# Reading the interface between a minibinder and a DUF1428 protein

The target is a DUF1428 domain-containing protein from Rhodobacterales: MDFIDCMLAPVDATRLDAYKDFAAKVDAAFIKHGALEVVDCLAEDVPDGEVTSLPKAVALKEGEVVGFAWIRWPSREVRDAAYEKVFSEDPSLNEFPFDGKRMIFGGFTPIVDLMAN

The starting design is a helical minibinder of 92 residues: HLSEEELEKLNFKELFKVAKKIMKEIFKEIEEEKKKNGGSDLDPQYYYDLYYDLFEERMEKEFEKNPKFAKFKDKYEGLFVFMFMIEYSKNQ

The two are predicted to dock like this:
Amino acid sequence: MDFIDCMLAPVDATRLDAYKDFAAKVDAAFIKHGALEVVDCLAEDVPDGEVTSLPKAVALKEGEVVGFAWIRWPSREVRDAAYEKVFSEDPSLNEFPFDGKRMIFGGFTPIVDLMAN
Amino acid sequence: HLSEEELEKLNFKELFKVAKKIMKEIFKEIEEEKKKNGGSDLDPQYYYDLYYDLFEERMEKEFEKNPKFAKFKDKYEGLFVFMFMIEYSKNQ
């Protein structure tokens, strides 16, 4: 059964090129190690919210935008092995161009999984 | 006669294994602490901060003991995130 990872991070708006370069590199490594699909995004239309929001979830500061990524894995086993390989093999992927303490992440089981024709 | 790049990759793989072992130990210790305090009734943010502080402290000691790891000190946030994710996954 496919497994989905989600990640959110606060990205300094003056460092978007560094974030894009990092994302391209790590996402290519995920694909190399068995991810089926990776999508990495920067916020364009994200509400501030009242009770909660994506900005609030990462304690977004002035001058930052929310980064969002998700990864489709063919299984949790492939996902777990890939994380170890990707980050043990390339030291540069362990230095984030954003505040790692405010990064949040989690893994999800699809309960509805539809594809348009 | 390893190249500088090959030696760097080898040393980082060794550090990664050390970080994994440290996080595994921290998880055991914090789970035992939770049992003494009646399970997981405490603030989840308190425990997350505790994982981070303990990992930082122990990794700093490893950097002091092992000069071959010194050039990887700036990889600290990535190592915490991935070691926590890996070990958290095992405890679910």
């Amino acid at each position: 059964m496919d497994f989905i990872d989600c990640m959110l991070a606060p990205v300094d708006a003056t460092r978007l090129d560094a974030y894009k370069d990092f994302a391209a590199k790590v996402d290519a490594a995920f694909i190399k190690h068995g991810a089926l699909e990776v999508v990495d995004c920067l916020a364009e239309d994200v509400p501030d919210g009242e009770v909660t929001s994506l900005p609030k979830a990462v304690a977004l500061k002035e001058g930052e935008v929310v980064g969002f990524a998700w990864i489709r894995w063919p299984s949790r086993e492939v996902r777990d092995a890939a994380y170890e390989k990707v980050f043990s093999e390339d030291p540069s992927l362990n230095e984030f161009p954003f505040d790692g303490k405010r990064m949040i992440f989690g893994g999800f089981t699809p309960i509805v999984d539809l594809m348009a024709n | 006669h390893l190249s500088e790049e090959e030696l760097e990759k080898l040393n980082f793989k060794e550090l990664f294994k050390v970080a994994k072992k440290i996080m595994k130990e921290i998880f055991k210790e914090i789970e035992e602490e939770k049992k003494k305090n009646g399970g997981s009734d405490l603030d989840p943010q308190y425990y997350y901060d505790l994982y981070y502080d303990l990992f930082e402290e122990r990794m700093e000691k490893e950097f002091e003991k092992n000069p071959k790891f010194a050039k990887f000190k700036d990889k600290y946030e990535g190592l915490f995130v991935f070691m926590f994710m890996i070990e958290y996954s095992k405890n679910q």

The target site combines hydrophobic side chains (Y83, F87, F96, M103, F105) with acidic ones (D5, D80, E84, E95, D99) and a few basic ones (R76, R79, K101). The binder lays helix 3 across this surface, with helix 1 near target S88 and helix 2 near target K101. Every structure and binding effect described here is predicted by computation, not measured.

Each mutant is built from, and compared with, the best design so far, called the reference. Mutations are always in the binder.

## Helices 1 and 3 on the target surface

In K13→R/K75→L, the old K13 grazes target S88, while K75 lies against target P91, N94 and E95, forming a salt bridge with E95. The binder is predicted to bind as before. R13 still grazes the target, and L75 keeps the same neighbours without the bridge, which therefore seems dispensable.

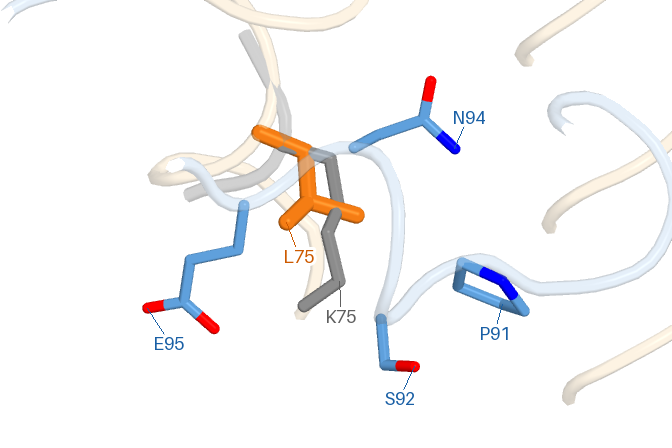
K75→L beside target P91, N94 and E95, with the old side chain gray, the new one orange and the target blue. In every panel, a dashed line is a polar contact in that particular model; a bond that most other predictions lack is treated as absent in the text.

F16→R/F72→H replaces a ring resting on target E84, F87 and S88, and a loop ring brushing target P91. Under these mutations, predicted binding is far worse. The binder cannot be placed reliably, perhaps because polar side chains disrupt hydrophobic packing at one or both positions.

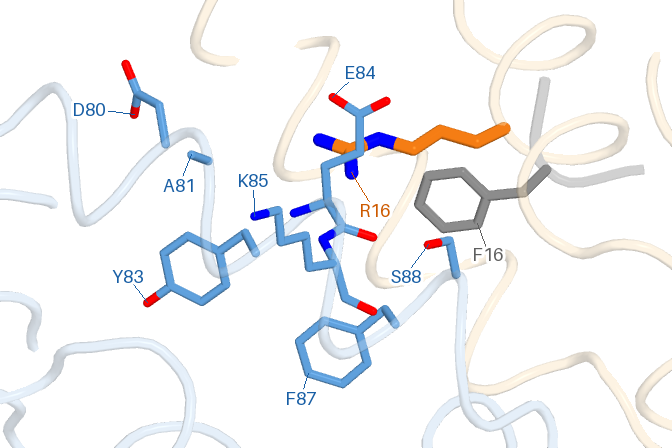
F16→R, laid onto the reference pose, near target E84, F87 and S88.

F84→Y/M85→Y alters two neighbours of target F105, with M85 also touching target Y83. Given these tyrosines, the binder will likely bind no differently. Y84 loses steady contact and Y85 keeps only target F105, but new contacts elsewhere with target K101 may compensate.

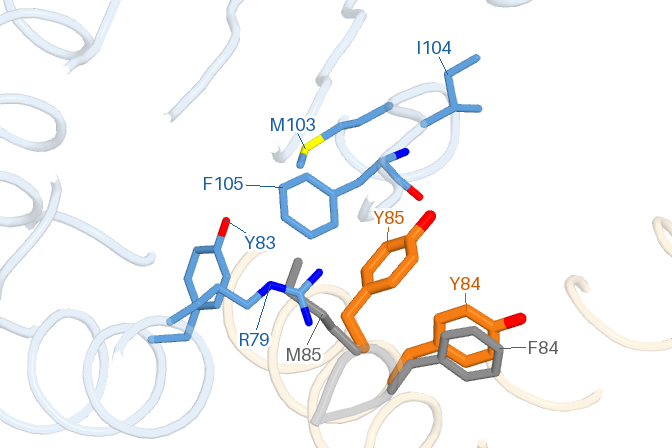
F84→Y/M85→Y near target Y83, M103 and F105.

K75→A/M85→R removes the bridge to target E95 and the methionine against target Y83 and F105. Following this change, the binder is predicted to bind more strongly, and the mutant becomes the reference. A75 touches only target N94. R85 stays against target F105 and forms a salt bridge with target D5, despite the nearby positive charge of target R79. That bridge is a plausible source of the gain, though the mutations are not tested separately.

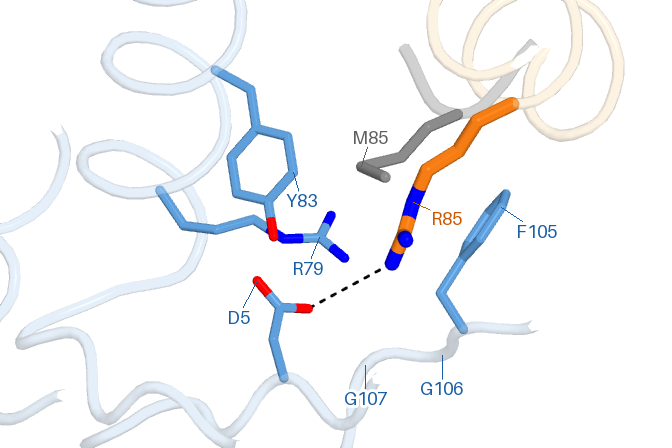
M85→R among target D5, R79, Y83 and F105.

In F16→Y/A75→D/Y76→L, F16 starts against target F87 and S88, A75 touches target N94, and Y76 has no lasting contact. The binder is now expected to bind far less readily, and no dependable arrangement emerges. An acid near target E95, a buried hydroxyl or disturbed helix packing could each be responsible.

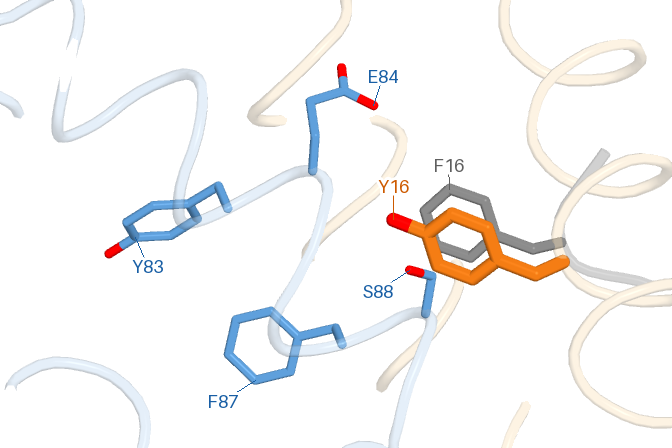
F16→Y beside target E84, F87 and S88.

F12→W/N37→E/F82→W enlarges F12, on target S88 and P91, and F82, on target Y83, E84 and F87; N37 is off the interface. Predicted binding is essentially unaffected, so the reference stays. W12 hydrogen-bonds to the backbone of target F87 and S88, and W82 reaches target F96 and M103. Binder E77 loses its hydrogen bond to target G100, which may offset these additions.

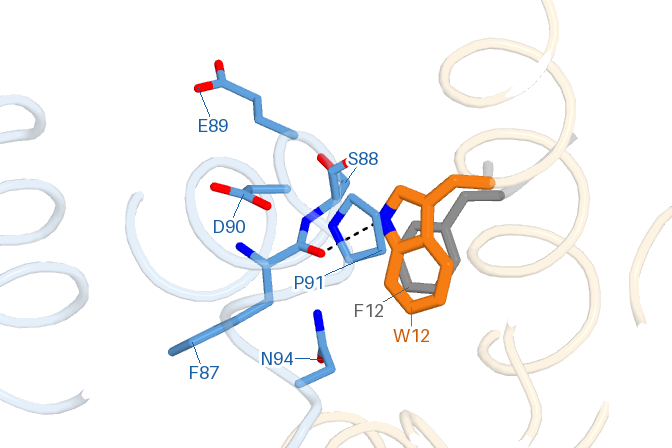
F12→W near target F87, S88, P91 and N94.

## Charged side chains around the aromatic patch

K20→V/F72→K/R85→K changes the salt-bridge partners of target E84 (K20) and D5 (R85), plus the ring on target P91. With these mutations, the binder will likely bind far worse. Its position becomes uncertain; losing the K20 charge or putting a charge at hydrophobic position 72 are both reasonable suspects.

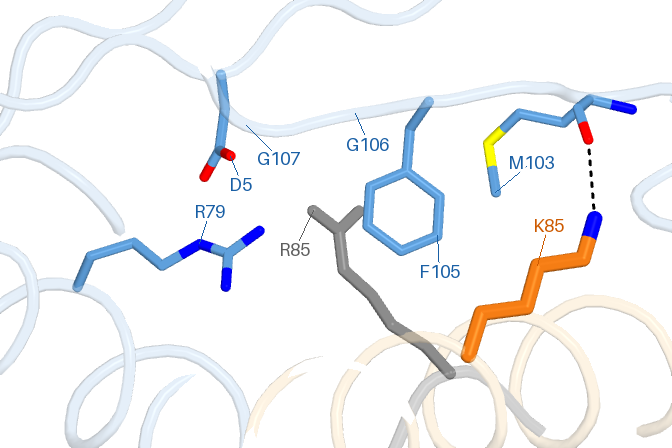
R85→K near target D5, R79 and F105.

A75→L/E77→I/R85→M replaces the alanine on target N94, the glutamate touching target F96 and hydrogen-bonding to the G100 backbone, and the arginine paired with target D5. The modelled binder binds more weakly. L75 reaches target P91 and E95, I77 merely rests against target G100, and M85 returns to target Y83 and F105. Since L75 is tolerated earlier, the lost polar interactions at 77 and 85 are the likelier cause.

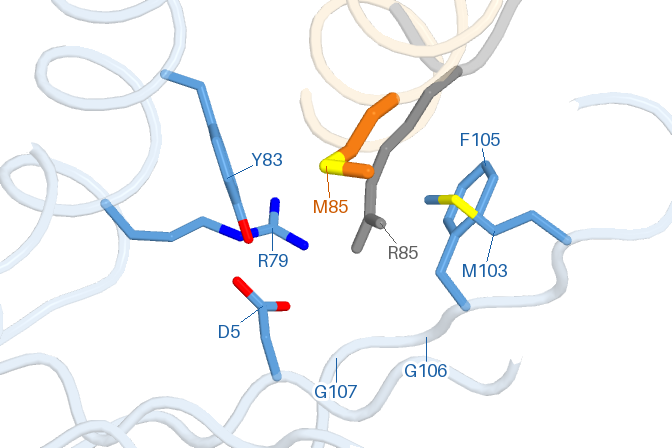
R85→M among target D5, Y83 and F105.

In K13→F/Y52→F/E77→K, K13 skims target S88 and E89, Y52 leans on target K101, and E77 holds the target G100 backbone near D99. The binder is predicted to bind much less readily, with no trustworthy placement. Lysine might seem suited to target D99, but target K101 is also nearby and could repel it. The other mutations may contribute too.

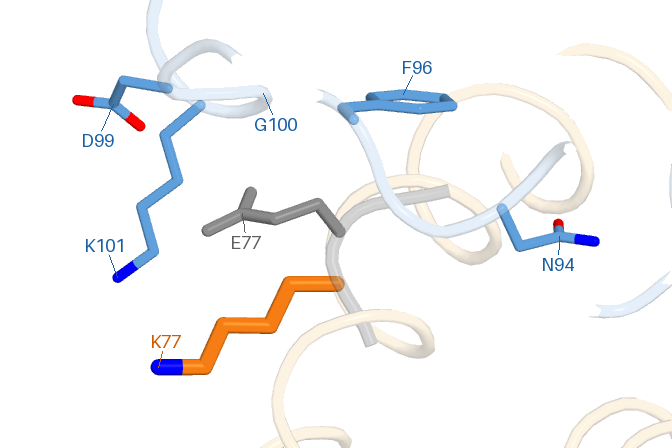
E77→K beside target F96, D99, G100 and K101.

D49→N/D74→E/Y76→E alters an acid bridged to target K101, an acid close to target E95, and a tyrosine without steady contact. Computed binding is about the same. N49 still touches target K101, E74 touches target E95, and E76 stays uninvolved, suggesting that the D49 bridge adds little.

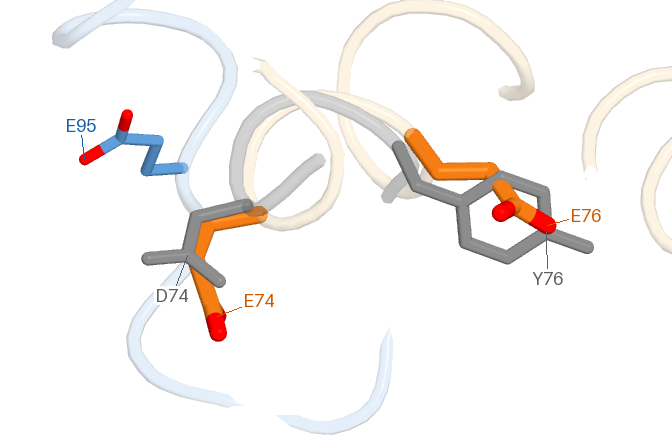
D74→E/Y76→E shown with target E95.

F72→S/E77→L/I86→V removes the ring on target P91 and the hydrogen-bond partner of target G100, and trims I86, which has no regular target partner here. The binder will likely bind far worse. No reliable complex is available to explain this, though positions 72 and 77 both feature in earlier losses.

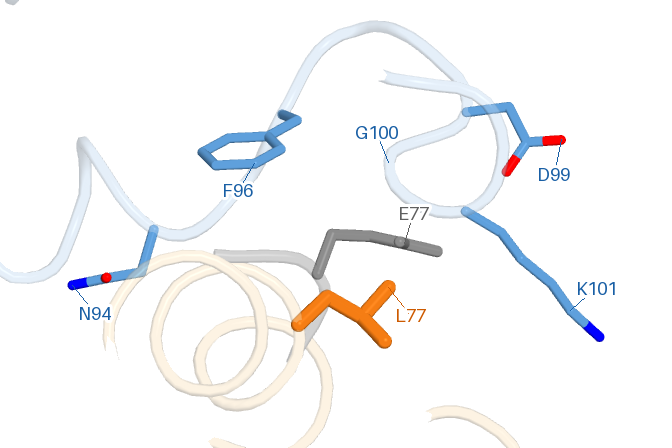
E77→L near target F96, D99 and G100.

## The face along target D80 to E95

F12→W/F16→I/D74→K changes the ring on target S88 and P91, the ring on target F87 and S88, and the acid beside target E95. Predicted binding is stronger, and all three mutations enter the reference. W12 hydrogen-bonds to the target S88 backbone, I16 keeps the old ring's partners, and K74 touches target E95. Elsewhere, binder Y48 and L79 gain hydrogen bonds to target G100 and N94, respectively. Relief of charge repulsion at 74 may help; W12 appears earlier without a net gain, so it cannot simply take the credit.

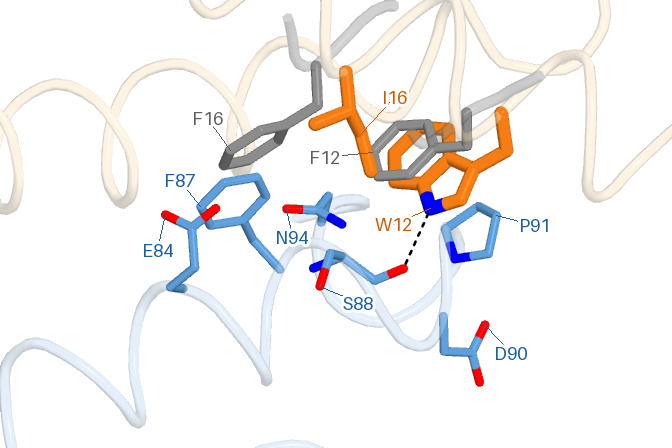
F12→W/F16→I against target F87, S88, P91 and N94.

In Y51→A/K74→R/I86→L, Y51 has no stable contact, K74 touches target E95, and I86 now meets target Y83, E84 and F87. The binder is predicted to bind more readily, making this mutant the reference. R74 forms a salt bridge with target E95, L86 lies along target D80, Y83 and E84, and A51 remains out of contact. A better fit at 86, the bridge or an indirect effect of A51 could each contribute.

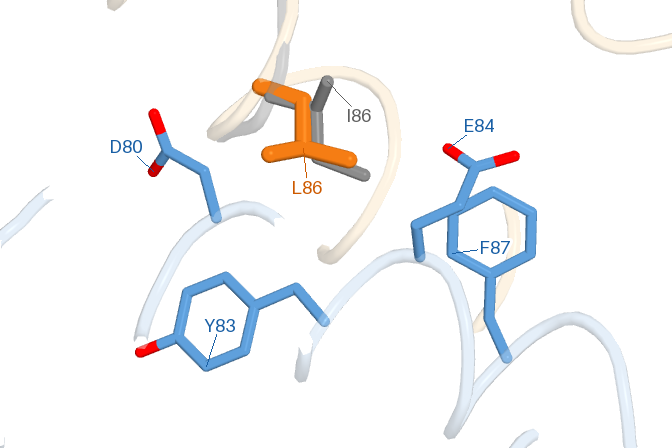
I86→L beside target D80, Y83, E84 and F87.

R74→K/E77→S/F84→Y changes the partners of target E95, G100 and F105, respectively. Under these mutations, predicted binding is much the same. K74 touches target E95 without bridging, Y84 stays on target F105, and S77 hydrogen-bonds to the target N94 backbone. Position 77 may therefore need a suitable backbone hydrogen bond more than a negative charge.

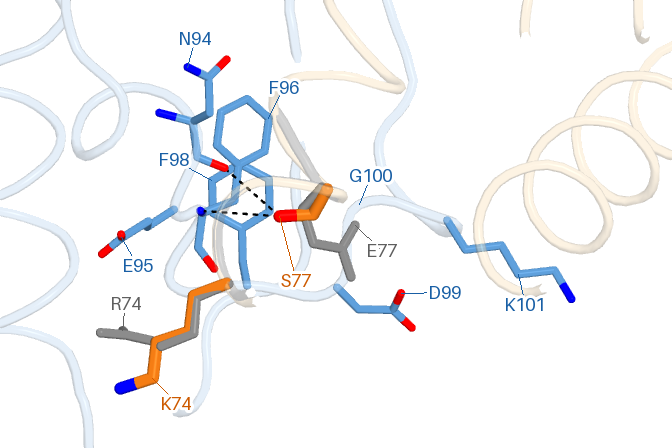
R74→K/E77→S near target N94, E95 and G100.

I30→V/R74→K/N91→R swaps the arginine bridged to target E95 and two residues outside the interface. The binder will likely bind no differently, and the reference stands. V30 and R91 find no target partner, and K74 again keeps contact without the bridge. This argues against that bridge being the main reason for the earlier gain.

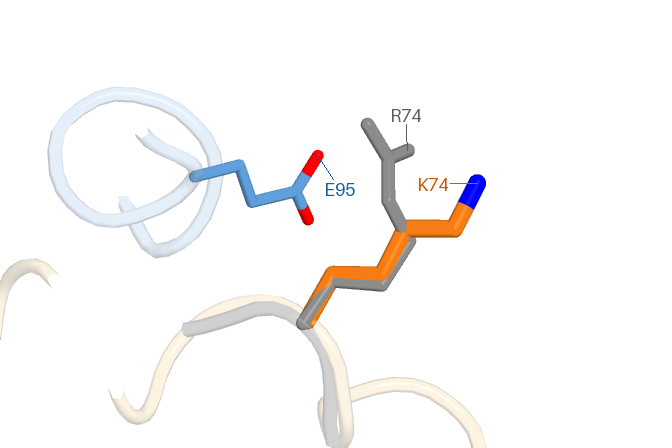
R74→K next to target E95.

## Side chains around target F87 and P91

In F72→L/R74→W/L79→F, F72 rests on target P91, R74 pairs with target E95, and L79 touches target F87 and N94, its backbone hydrogen-bonding to the latter. The modelled binder binds far more weakly, and it shifts on the target. L72 loses contact, W74 meets target N94 and E95 without a bridge, and F79 reaches target F96 but gives up the hydrogen bond. Added bulk or the missing loop ring may unseat the binder.

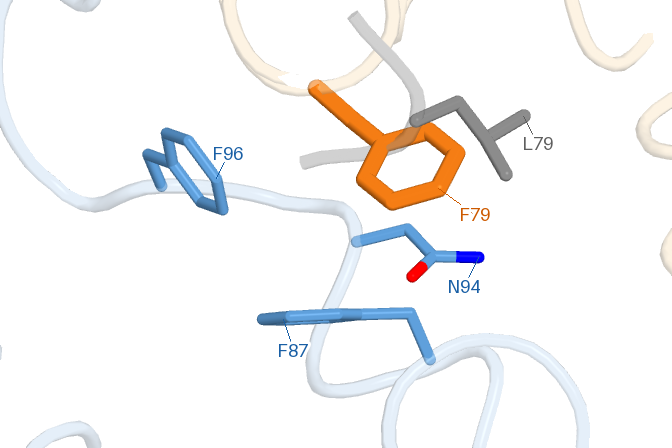
L79→F among target F87, N94 and F96.

F72→V/F82→M/S89→Q replaces the ring on target P91, the ring nestled among target F30, Y83, V86, F87 and F96, and the serine hydrogen-bonded to target R76. The binder is expected to bind far less readily. V72 loses contact, M82 keeps only target F87, and Q89 touches target D80 instead of R76. Methionine probably fills the aromatic pocket poorly, though all three positions give something up.

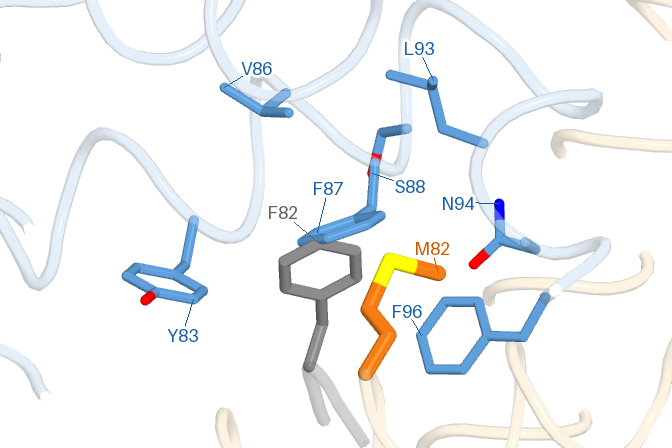
F82→M among target Y83, V86, F87 and F96.

In I16→A/K20→I/F84→L, I16 touches target S88, K20 bridges to target E84 while lying against F87, and F84 meets target F105. Predicted binding is far worse, and the binder moves. A16 still touches target S88, I20 meets target E84 with no charge to pair, and L84 disengages, while binder Y48 loses its hold on target G100, K101 and F105. Weakening supports on both helix 1 and helix 3 plausibly lets the binder slide.

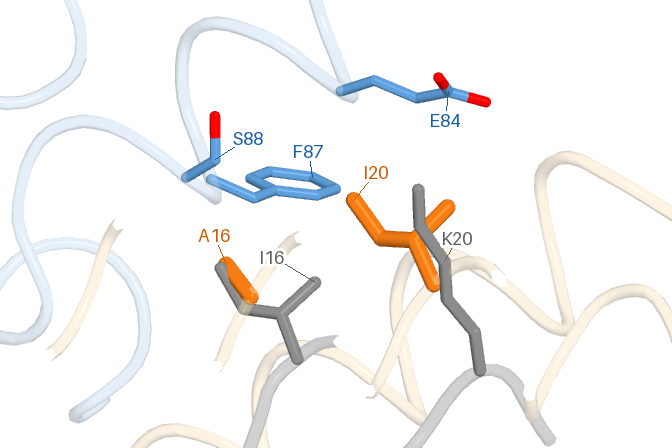
I16→A/K20→I near target E84, F87 and S88.

## The whole interface

The best design carries F12→W/F16→I/Y51→A/D74→R/K75→A/M85→R/I86→L and is predicted to bind far better than the start: HLSEEELEKLNWKELIKVAKKIMKEIFKEIEEEKKKNGGSDLDPQYYYDLAYDLFEERMEKEFEKNPKFAKFKRAYEGLFVFMFRLEYSKNQ

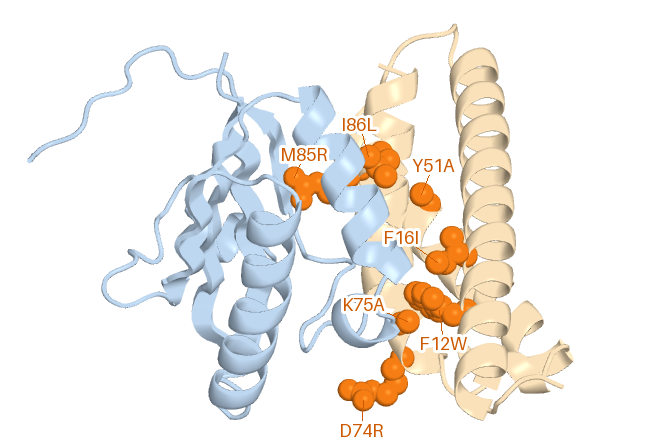
The final complex, with the target pale blue, the binder pale orange and side chains that differ from the start as orange spheres.

The predictions favor a hydrophobic centre on binder helix 3: an aromatic residue at 82 among target Y83, F87 and F96, flanked by binder L79, V81 and L86, with a ring at 84 near target F105. Binder helix 1 suits tryptophan at 12 and a sizeable nonpolar residue at 16. Phenylalanine is worth keeping at 72, since every mutant replacing it fares far worse, although always alongside other mutations.

Around this centre, the predictions favor positive binder residues facing target acids: K20 at E84, R85 at D5, and lysine or arginine at 74 by E95. They also favor hydrogen bonds from binder Y48 and a glutamate or serine at 77 to the target backbone, and from binder S89 to target R76. As far as combined mutations can show, they disfavor polar or very small residues at 16, hydrophobic residues or lysine at 77, and trading away the charge at 20 or the rings at 82 and 84.